Side-chain replacements in an antibody Fv against a YdaS family protein

The target is a YdaS family helix-turn-helix protein from Burkholderiales, possibly a single domain of it.

Target sequence: MTNALHRAIAACDGAGALASAIGVSVQRLSNWRTRGIPTDVCPLIERATRERGKPVLCEELRPDVLWSVLRQAGPMSVPTAADQVERRAA

Starting Fv, with heavy chain (HC) and light chain (LC) each numbered sequentially: VH: EVQLVESGGGLVQPGGSLRLSCAASGFTISDYSIHWVRQAPGKGLEWVARINPDSGSTRYADSVKGRFTISADTSKNTAYLQMNSLRAEDTAVYYCSRWDYDDYGPSDVWGQGTLVTVSS VL: DIQMTQSPSSLSASVGDRVTITCRASQDIFGLVAWYQQKPGKAPKLLIYSYNSRASGVPSRFSGSRSGTDFTLTISSLQPEDFATYYCQQYFSPLSTFGQGTKVEIK

A model of the two together, with the target as the first chain:
Amino acid sequence: MTNALHRAIAACDGAGALASAIGVSVQRLSNWRTRGIPTDVCPLIERATRERGKPVLCEELRPDVLWSVLRQAGPMSVPTAADQVERRAA
Amino acid sequence: EVQLVESGGGLVQPGGSLRLSCAASGFTISDYSIHWVRQAPGKGLEWVARINPDSGSTRYADSVKGRFTISADTSKNTAYLQMNSLRAEDTAVYYCSRWDYDDYGPSDVWGQGTLVTVSS
Amino acid sequence: DIQMTQSPSSLSASVGDRVTITCRASQDIFGLVAWYQQKPGKAPKLLIYSYNSRASGVPSRFSGSRSGTDFTLTISSLQPEDFATYYCQQYFSPLSTFGQGTKVEIK
């Protein structure tokens, strides 16, 4: 995680450039070093680094998340929001 | 209380200019992303532009690129939308909104909107 | 640009009905979809973000789901205050886009 985030920063030539590309503050990006990278942000980081020719994948940023499910186009068998509403997505 | 208030709308001729303001209170705009969204009468929502006031980074919809400029003055806690070379199709209610940096994604903090009418 | 094709454009329903609204993205956008409710003369109100997470204070009858690039907002039992226009939004791209909207009218 720390290694992958560092590589993403390097791929964008700095934390400011990465933060700008994904629409967050530099301070929030810096906090991810200790608090972890939000799941929803990982696709944005992957897109930004891929645009720079040095992709850092969601699987590298958050290896604990089951990205194969989130990348797959499949039938409507994905659990509904009703099953997930009492907890906010992380 | 967290609030956004738009102002500066009005009637303008095609080819004219207006500057919209989005005044924030209850939070510091440099900690957020500020967006403009417009809605033509009887039509749907159209995203227009965003600014990250801490870096000055901007993005624009193709429909306004080259004509509109989003900016921010952090000392006044206010974002702006400078609209030049206005066309009839720019007639809309213009909303500003902020994106929440703590839980990345859109937030429900929106202004009340300001009407821009571009008519001969 | 990522296109969000929203359907239907309008529907008529009665209180207590189950209502389903769909948006199809023109490419993979992960789960980075929001749903909004808008009443006449008011700013949009966020209902759902991250395709299936309810915003604070939103009633449990609102839910979101996805299948690939097809995203769905469901109102399980329509209430009188739910007659409004609903929009989806993708925020995966720096150039965010909305669906065309769905007007839910009383039958």
């Amino acid at each position: 995680m720390t290694n992958a985030l560092h590589r993403a920063i390097a791929a964008c030539d700095g934390a400011g450039a990465l933060a700008s590309a994904i629409g967050v503050s530099v301070q929030r990006l810096s906090n991810w070093r200790t608090r972890g990278i939000p799941t929803d942000v990982c696709p944005l980081i992957e897109r930004a680094t891929r645009e720079r020719g040095k992709p850092v994948l969601c699987e590298e940023l958050r290896p604990d998340v089951l990205w194969s499910v989130l990348r797959q186009a499949g039938p409507m068998s994905v659990p509904t929001a009703a099953d997930q509403v009492e907890r906010r997505a992380a | 209380e967290v609030q956004l208030v738009e102002s500066g709308g009005g009637l303008v001729q095609p080819g004219g200019s207006l500057r919209l303001s989005c005044a924030a209170s209850g939070f510091t705009i440099s900690d957020y992303s500020i967006h403009w969204v417009r809605q033509a009468p009887g039509k749907g929502l159209e995203w227009v532009a965003r600014i990250n006031p801490d870096s000055g980074s901007t993005r624009y919809a193709d429909s306004v690129k080259g004509r509109f400029t989003i900016s921010a003055d952090t000392s006044k806690n206010t974002a702006y939308l400078q609209m030049n070379s206005l066309r009839a199709e720019d007639t809309a209610v213009y909303y500003c909104s902020r994106w929440d940096y703590d839980d990345y994604g859109p937030s429900d903090v929106w202004g009340q909107g300001t009407l821009v009418t571009v008519s001969s | 640009d990522i296109q969000m094709t929203q359907s239907p454009s309008s529907l008529s329903a009665s209180v207590g009905d189950r209502v389903t609204i769909t948006c199809r993205a023109s490419q993979d956008i992960f789960g980075l979809v929001a749903w909004y409710q808008q009443k006449p003369g008011k700013a949009p109100k966020l209902l759902i973000y991250s395709y299936n997470s309810r915003a604070s204070g939103v009633p449990s009858r609102f839910s979101g789901s996805r299948s690939g690039t097809d995203f769905t907002l469901t109102i399980s039992s329509l209430q009188p205050e739910d007659f409004a226009t609903y929009y989806c939004q993708q925020y995966f791209s720096p150039l965010s886009t909305f669906g065309q909207g769905t007007k839910v009218e009383i039958k």

All structures and outcomes here are computational predictions, not experimental measurements.

Design 1. The replacements are HC Asp102→Asn / LC Leu32→Phe. Asp102, in CDR-H3, grazes target Arg28, while Leu32, in CDR-L1, packs against target Asp40 and Leu44. The design scores below the starting Fv, which remains the incumbent. No reliable pose emerges, so the loss of charge cannot be separated from the added bulk.

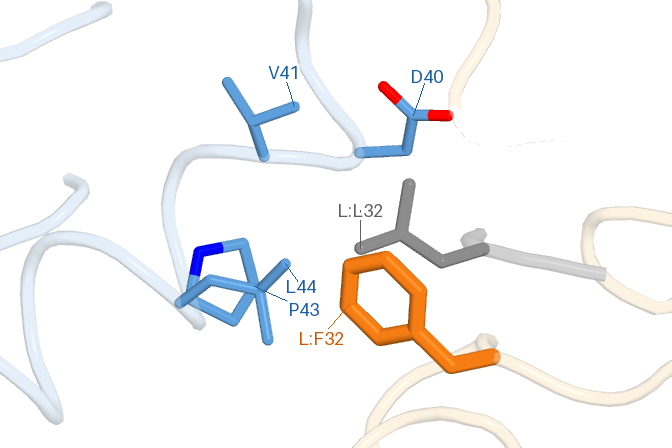
LC Leu32→Phe beside target Asp40, Val41, Pro43 and Leu44, with the old side chain gray, the new one orange and target residues blue. Dashes in these pictures mark polar contacts in a single prediction; the discussion ignores those that don't recur across predictions.

Design 2. In HC Tyr101→Phe / LC Asn52→Phe, the CDR-H3 tyrosine rests on target loop residues Gly23 and Val24, and the CDR-L2 asparagine has no lasting contact. The design scores level with the incumbent and is not kept. In a shifted pose, Phe101 retains both contacts and adds target Arg28, while Phe52 stays free. The tyrosine hydroxyl appears dispensable.

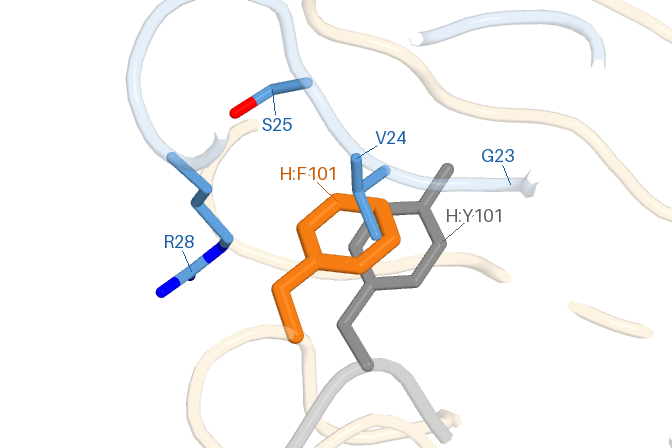
HC Tyr101→Phe with target Gly23, Val24, Ser25 and Arg28.

Design 3. LC Asn52→Phe now comes alone, at a position with no regular target partner. The modelled interface deteriorates, and the incumbent stands. The pose is too uncertain to show why, though the comparison suggests that HC Phe101 offsets this cost in design 2.

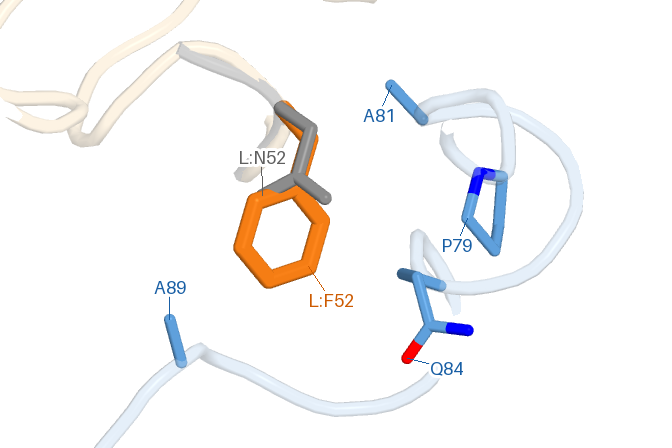
LC Asn52→Phe, overlaid on the earlier pose, near target Pro79, Ala81 and Gln84.

Design 4. Next comes HC Ser57→Leu / HC Tyr104→Trp. Ser57, in CDR-H2, hydrogen-bonds to target Ser20, and Tyr104, in CDR-H3, lies against target Val41 and Leu44. The pair scores below the incumbent and is dropped. No dependable pose is found. Leucine cannot make serine's hydrogen bond and tryptophan needs more room, so either could be responsible.

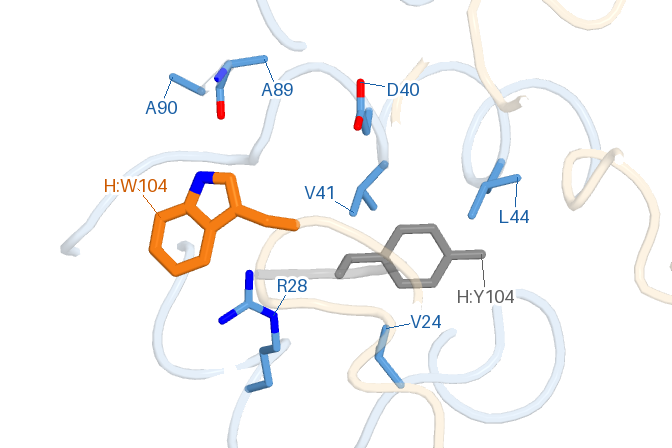
HC Tyr104→Trp, overlaid on the earlier pose, near target Val24, Asp40, Val41 and Leu44.

Design 5. HC Asp54→Ser / LC Ser50→Arg alters both CDR2 loops. Asp54 touches target Ser25, and Ser50 hydrogen-bonds to target Asp40. The modelled interface deteriorates, so neither replacement is kept. The placement is uncertain. Arginine could pair with aspartate, but may be too long for a site that serine already reaches; the loss of Asp54 could matter as well.

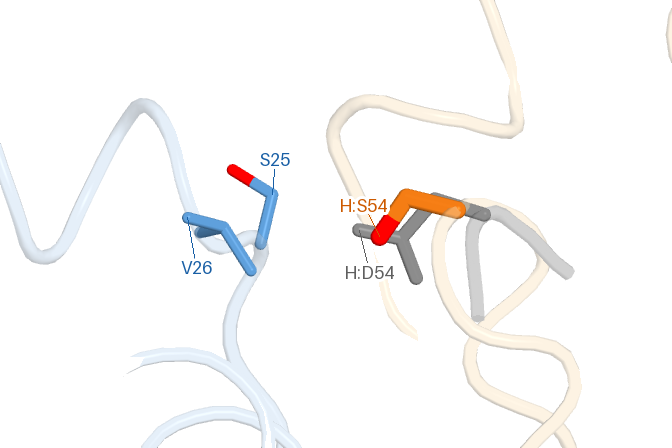
HC Asp54→Ser beside target Ser25 and Val26.

Design 6. The replacements are HC Tyr101→Phe / LC Tyr51→Leu. Tyr101 covers target Gly23 and Val24, while Tyr51, in CDR-L2, has no persistent contact. The design roughly ties with the incumbent, which stays. Phe101 touches target Val24 and Arg28, Leu51 finds no partner, and HC Arg50 loses its hydrogen bond to the target Ser20 backbone. Again, either ring seems to serve at HC position 101.

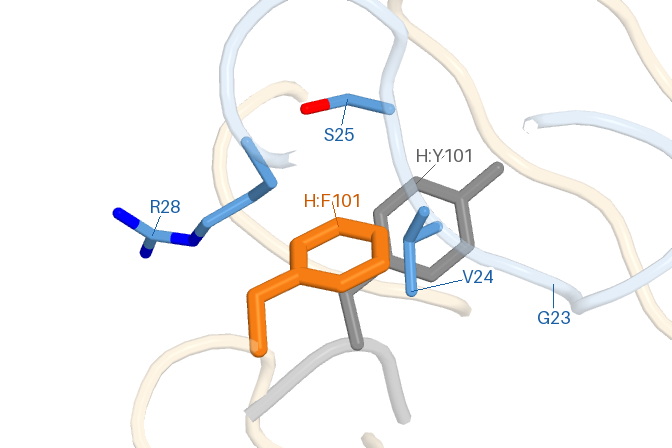
HC Tyr101→Phe among target Gly23, Val24, Ser25 and Arg28.

Design 7. LC Phe30→Trp enlarges a CDR-L1 ring that sits against target Pro43, Cys58, Trp67 and Arg71. The modelled interface improves, and this becomes the incumbent. Trp30 keeps those neighbours and adds target Glu46 and Leu70, probably because the indole covers more of this largely nonpolar helical patch. The pose also shifts, bringing LC Tyr51 onto target Leu70 and HC Tyr101 onto target Val41.

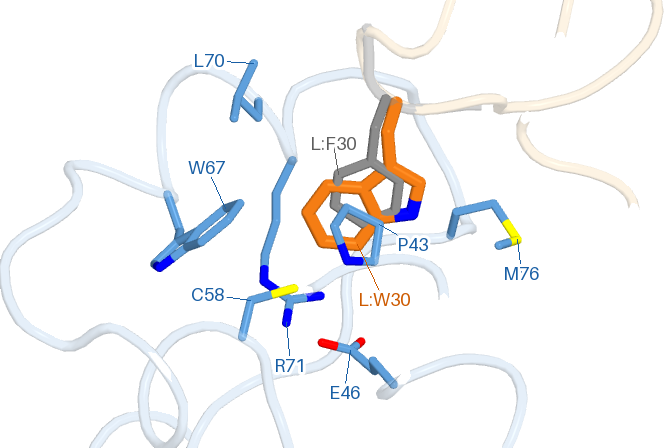
LC Phe30→Trp with target Pro43, Glu46, Cys58, Trp67, Leu70 and Arg71.

Design 8. LC Asn52→Phe is applied to the new incumbent, where the asparagine still lacks a stable contact. It scores below the incumbent and is set aside. Phe52 finds no lasting partner, and HC Arg50 loses its bond to the target Ser20 backbone. Local contacts do not explain the result.

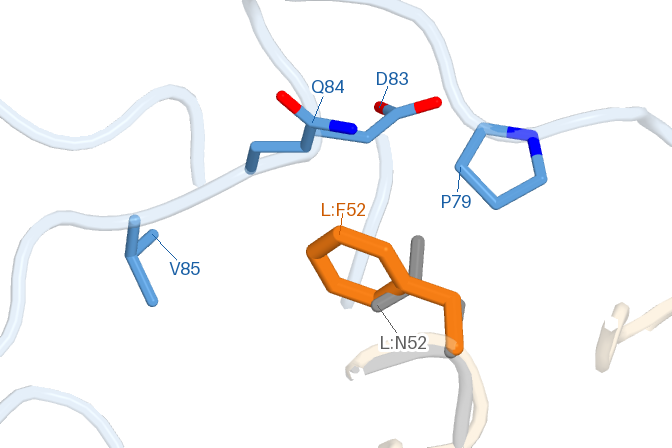
LC Asn52→Phe, with the old binder overlaid on the new pose, near target Pro79, Asp83, Gln84 and Val85.

Design 9. In HC Tyr104→Pro / LC Asn52→Phe, neither old residue holds a steady contact, since Tyr104 has by now left target Val41 and Leu44. The design scores above the incumbent, and both replacements carry forward. Neither new residue settles on the target, but HC Asn52 gains a hydrogen bond to the target Gly23 backbone and LC Phe92 reaches target Leu44. Since Phe52 alone is unfavorable, the comparison points to Pro104, alone or in combination, perhaps through stiffening of CDR-H3.

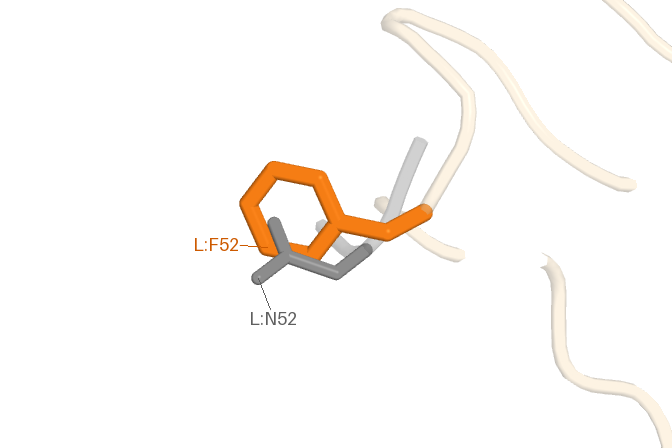
LC Asn52→Phe, with no target residue near enough to draw.

Design 10. LC Leu32→Phe is tested singly, replacing the side chain against target Asp40 and Leu44. The modelled interface deteriorates sharply, and the incumbent is unchanged. No trustworthy pose remains. A rigid ring probably fits poorly where leucine meets this helix, which may also account for design 1.

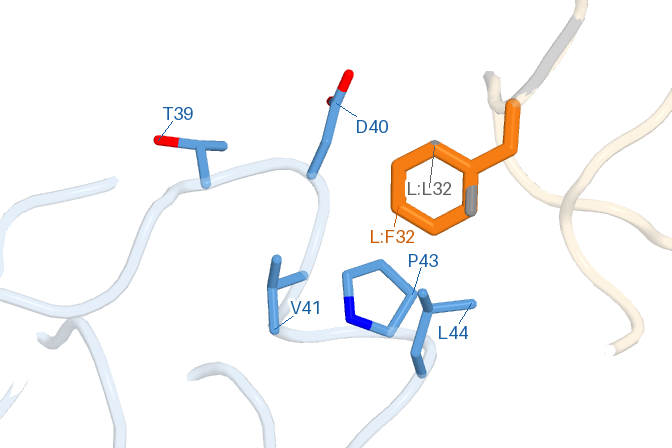
LC Leu32→Phe, overlaid on the earlier pose, beside target Asp40, Val41, Pro43 and Leu44.

Design 11. HC Asp31→Ile changes a CDR-H1 residue whose backbone hydrogen-bonds to target Arg28. The design scores above the incumbent and replaces it. The backbone now bonds to target Ser25, and the isoleucine packs against target Gln27. That packing plausibly offers more than the carboxylate, although HC Asp102 loses a hydrogen bond to target Trp32.

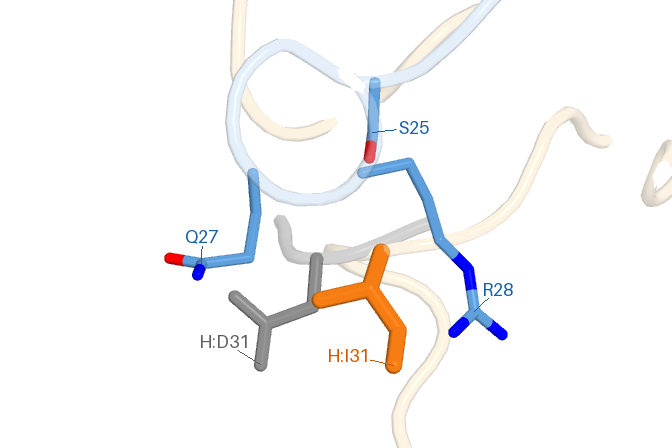
HC Asp31→Ile with target Ser25, Gln27 and Arg28.

Design 12. The pair is LC Asp28→Asn / LC Phe52→Trp. Asp28, in CDR-L1, only brushes target Arg71, while Phe52 now lies against Pro79, Gln84 and Arg87 in the target's tail. The modelled interface improves, and both are kept. Asn28 hydrogen-bonds to the target Arg71 backbone and touches target Ala73, whereas Trp52 has no lasting contact. As the pose shifts, HC Asp102 regains target Trp32 and LC framework Arg66 bonds to the target Val69 backbone. An amide can donate a hydrogen bond to a carbonyl, as a carboxylate cannot, but neither replacement is tested alone.

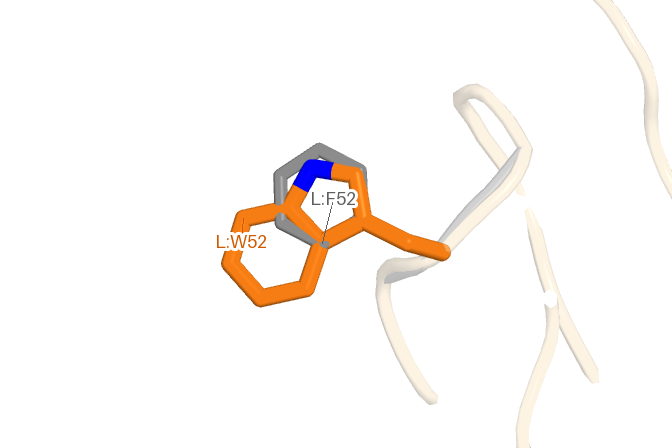
LC Phe52→Trp, with the old binder overlaid on the new pose and no target residue near enough to draw.

Design 13. HC Asp102→Trp replaces the hydrogen-bond partner of target Trp32. It scores below the incumbent and is not retained. The new ring packs against target Arg28, Trp32 and Pro38, but the hydrogen bond disappears. LC Leu32, Arg66 and Tyr91 also lose their respective contacts with target Pro43, Val69 and Asp40, suggesting that the bulk disturbs how the light chain sits.

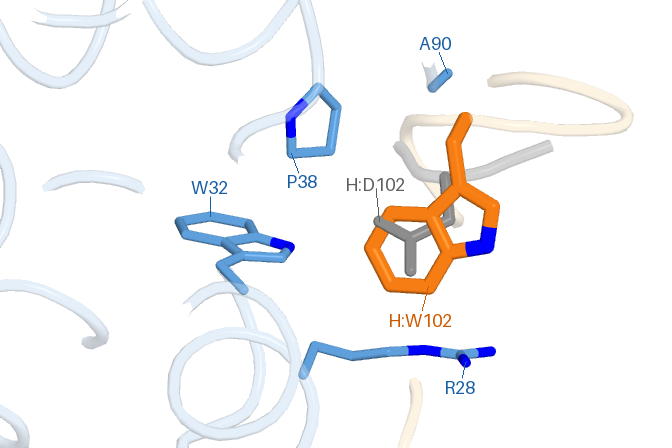
HC Asp102→Trp, with the old binder overlaid on the new pose, near target Arg28, Trp32 and Pro38.

Design 14. LC Tyr51→Glu puts a charge in place of a ring resting on target Leu70. The modelled interface deteriorates, so tyrosine stays. Glu51 scarcely reaches Leu70, and LC Arg66 again loses its bond to target Val69. A carboxylate is probably poor cover for this nonpolar side chain.

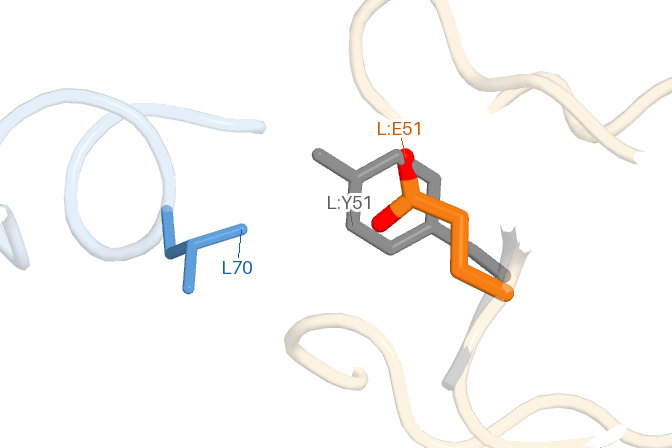
LC Tyr51→Glu beside target Leu70.

Design 15. In HC Ser33→Ala / LC Leu32→Pro, the CDR-H1 serine hydrogen-bonds to the target Gly23 backbone, and the leucine packs against target Asp40, Pro43 and Leu44. The design scores far below the incumbent and is discarded. Ala33 merely grazes Gly23, Pro32 keeps only Asp40, and in the shifted pose LC Trp30 loses target Glu46 and Cys58. The missing hydroxyl and a reshaped CDR-L1 could both contribute.

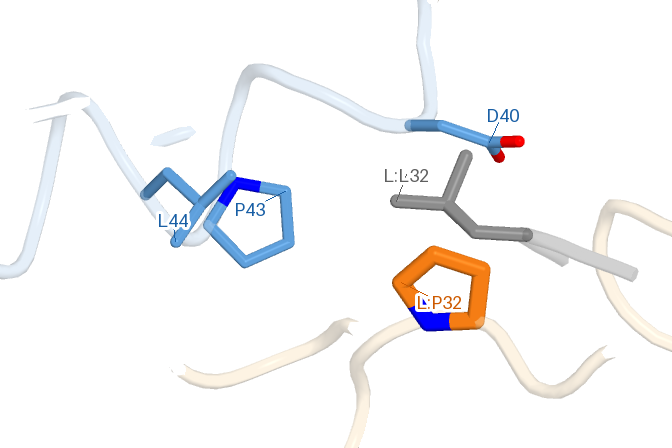
LC Leu32→Pro with target Asp40, Pro43 and Leu44.

The best overall is design 12, which scores far above the starting Fv and has a confidently predicted interface. It carries HC Asp31→Ile / HC Tyr104→Pro / LC Asp28→Asn / LC Phe30→Trp / LC Asn52→Trp.

Final sequences: VH: EVQLVESGGGLVQPGGSLRLSCAASGFTISIYSIHWVRQAPGKGLEWVARINPDSGSTRYADSVKGRFTISADTSKNTAYLQMNSLRAEDTAVYYCSRWDYDDPGPSDVWGQGTLVTVSS VL: DIQMTQSPSSLSASVGDRVTITCRASQNIWGLVAWYQQKPGKAPKLLIYSYWSRASGVPSRFSGSRSGTDFTLTISSLQPEDFATYYCQQYFSPLSTFGQGTKVEIK

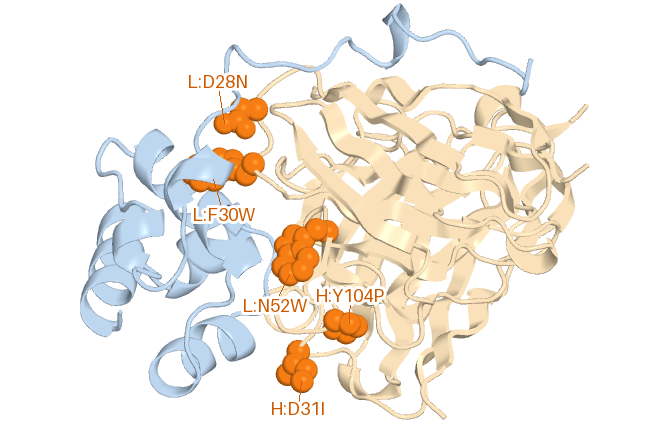
The final complex, with the target pale blue, the binder pale orange and side chains that differ from the start as orange spheres.

On the target's helical face, the predictions favor a large aromatic at LC 30 over Pro43, Cys58 and Trp67, leucine at LC 32 against Leu44, and tyrosine at LC 51 on Leu70. LC Phe92 and Pro94 cover target Arg47. Polar groups border this packing: LC Ser50 and Tyr91 bond to target Asp40, and LC Asn28 and Arg66 to the target backbone between Val69 and Gln72.

Along target Ser20 to Trp32, the predictions favor isoleucine at HC 31, an aromatic at HC 101, and small polar residues at HC 33, 54, 57 and 102, though the evidence for 33, 54 and 57 comes from paired replacements. HC Asp100 forms a salt bridge with target Arg28, and proline at HC 104 appears to help indirectly. The choices to avoid, on these predictions, are phenylalanine and probably proline at LC 32, glutamate at LC 51, tryptophan at HC 102, and phenylalanine introduced alone at LC 52.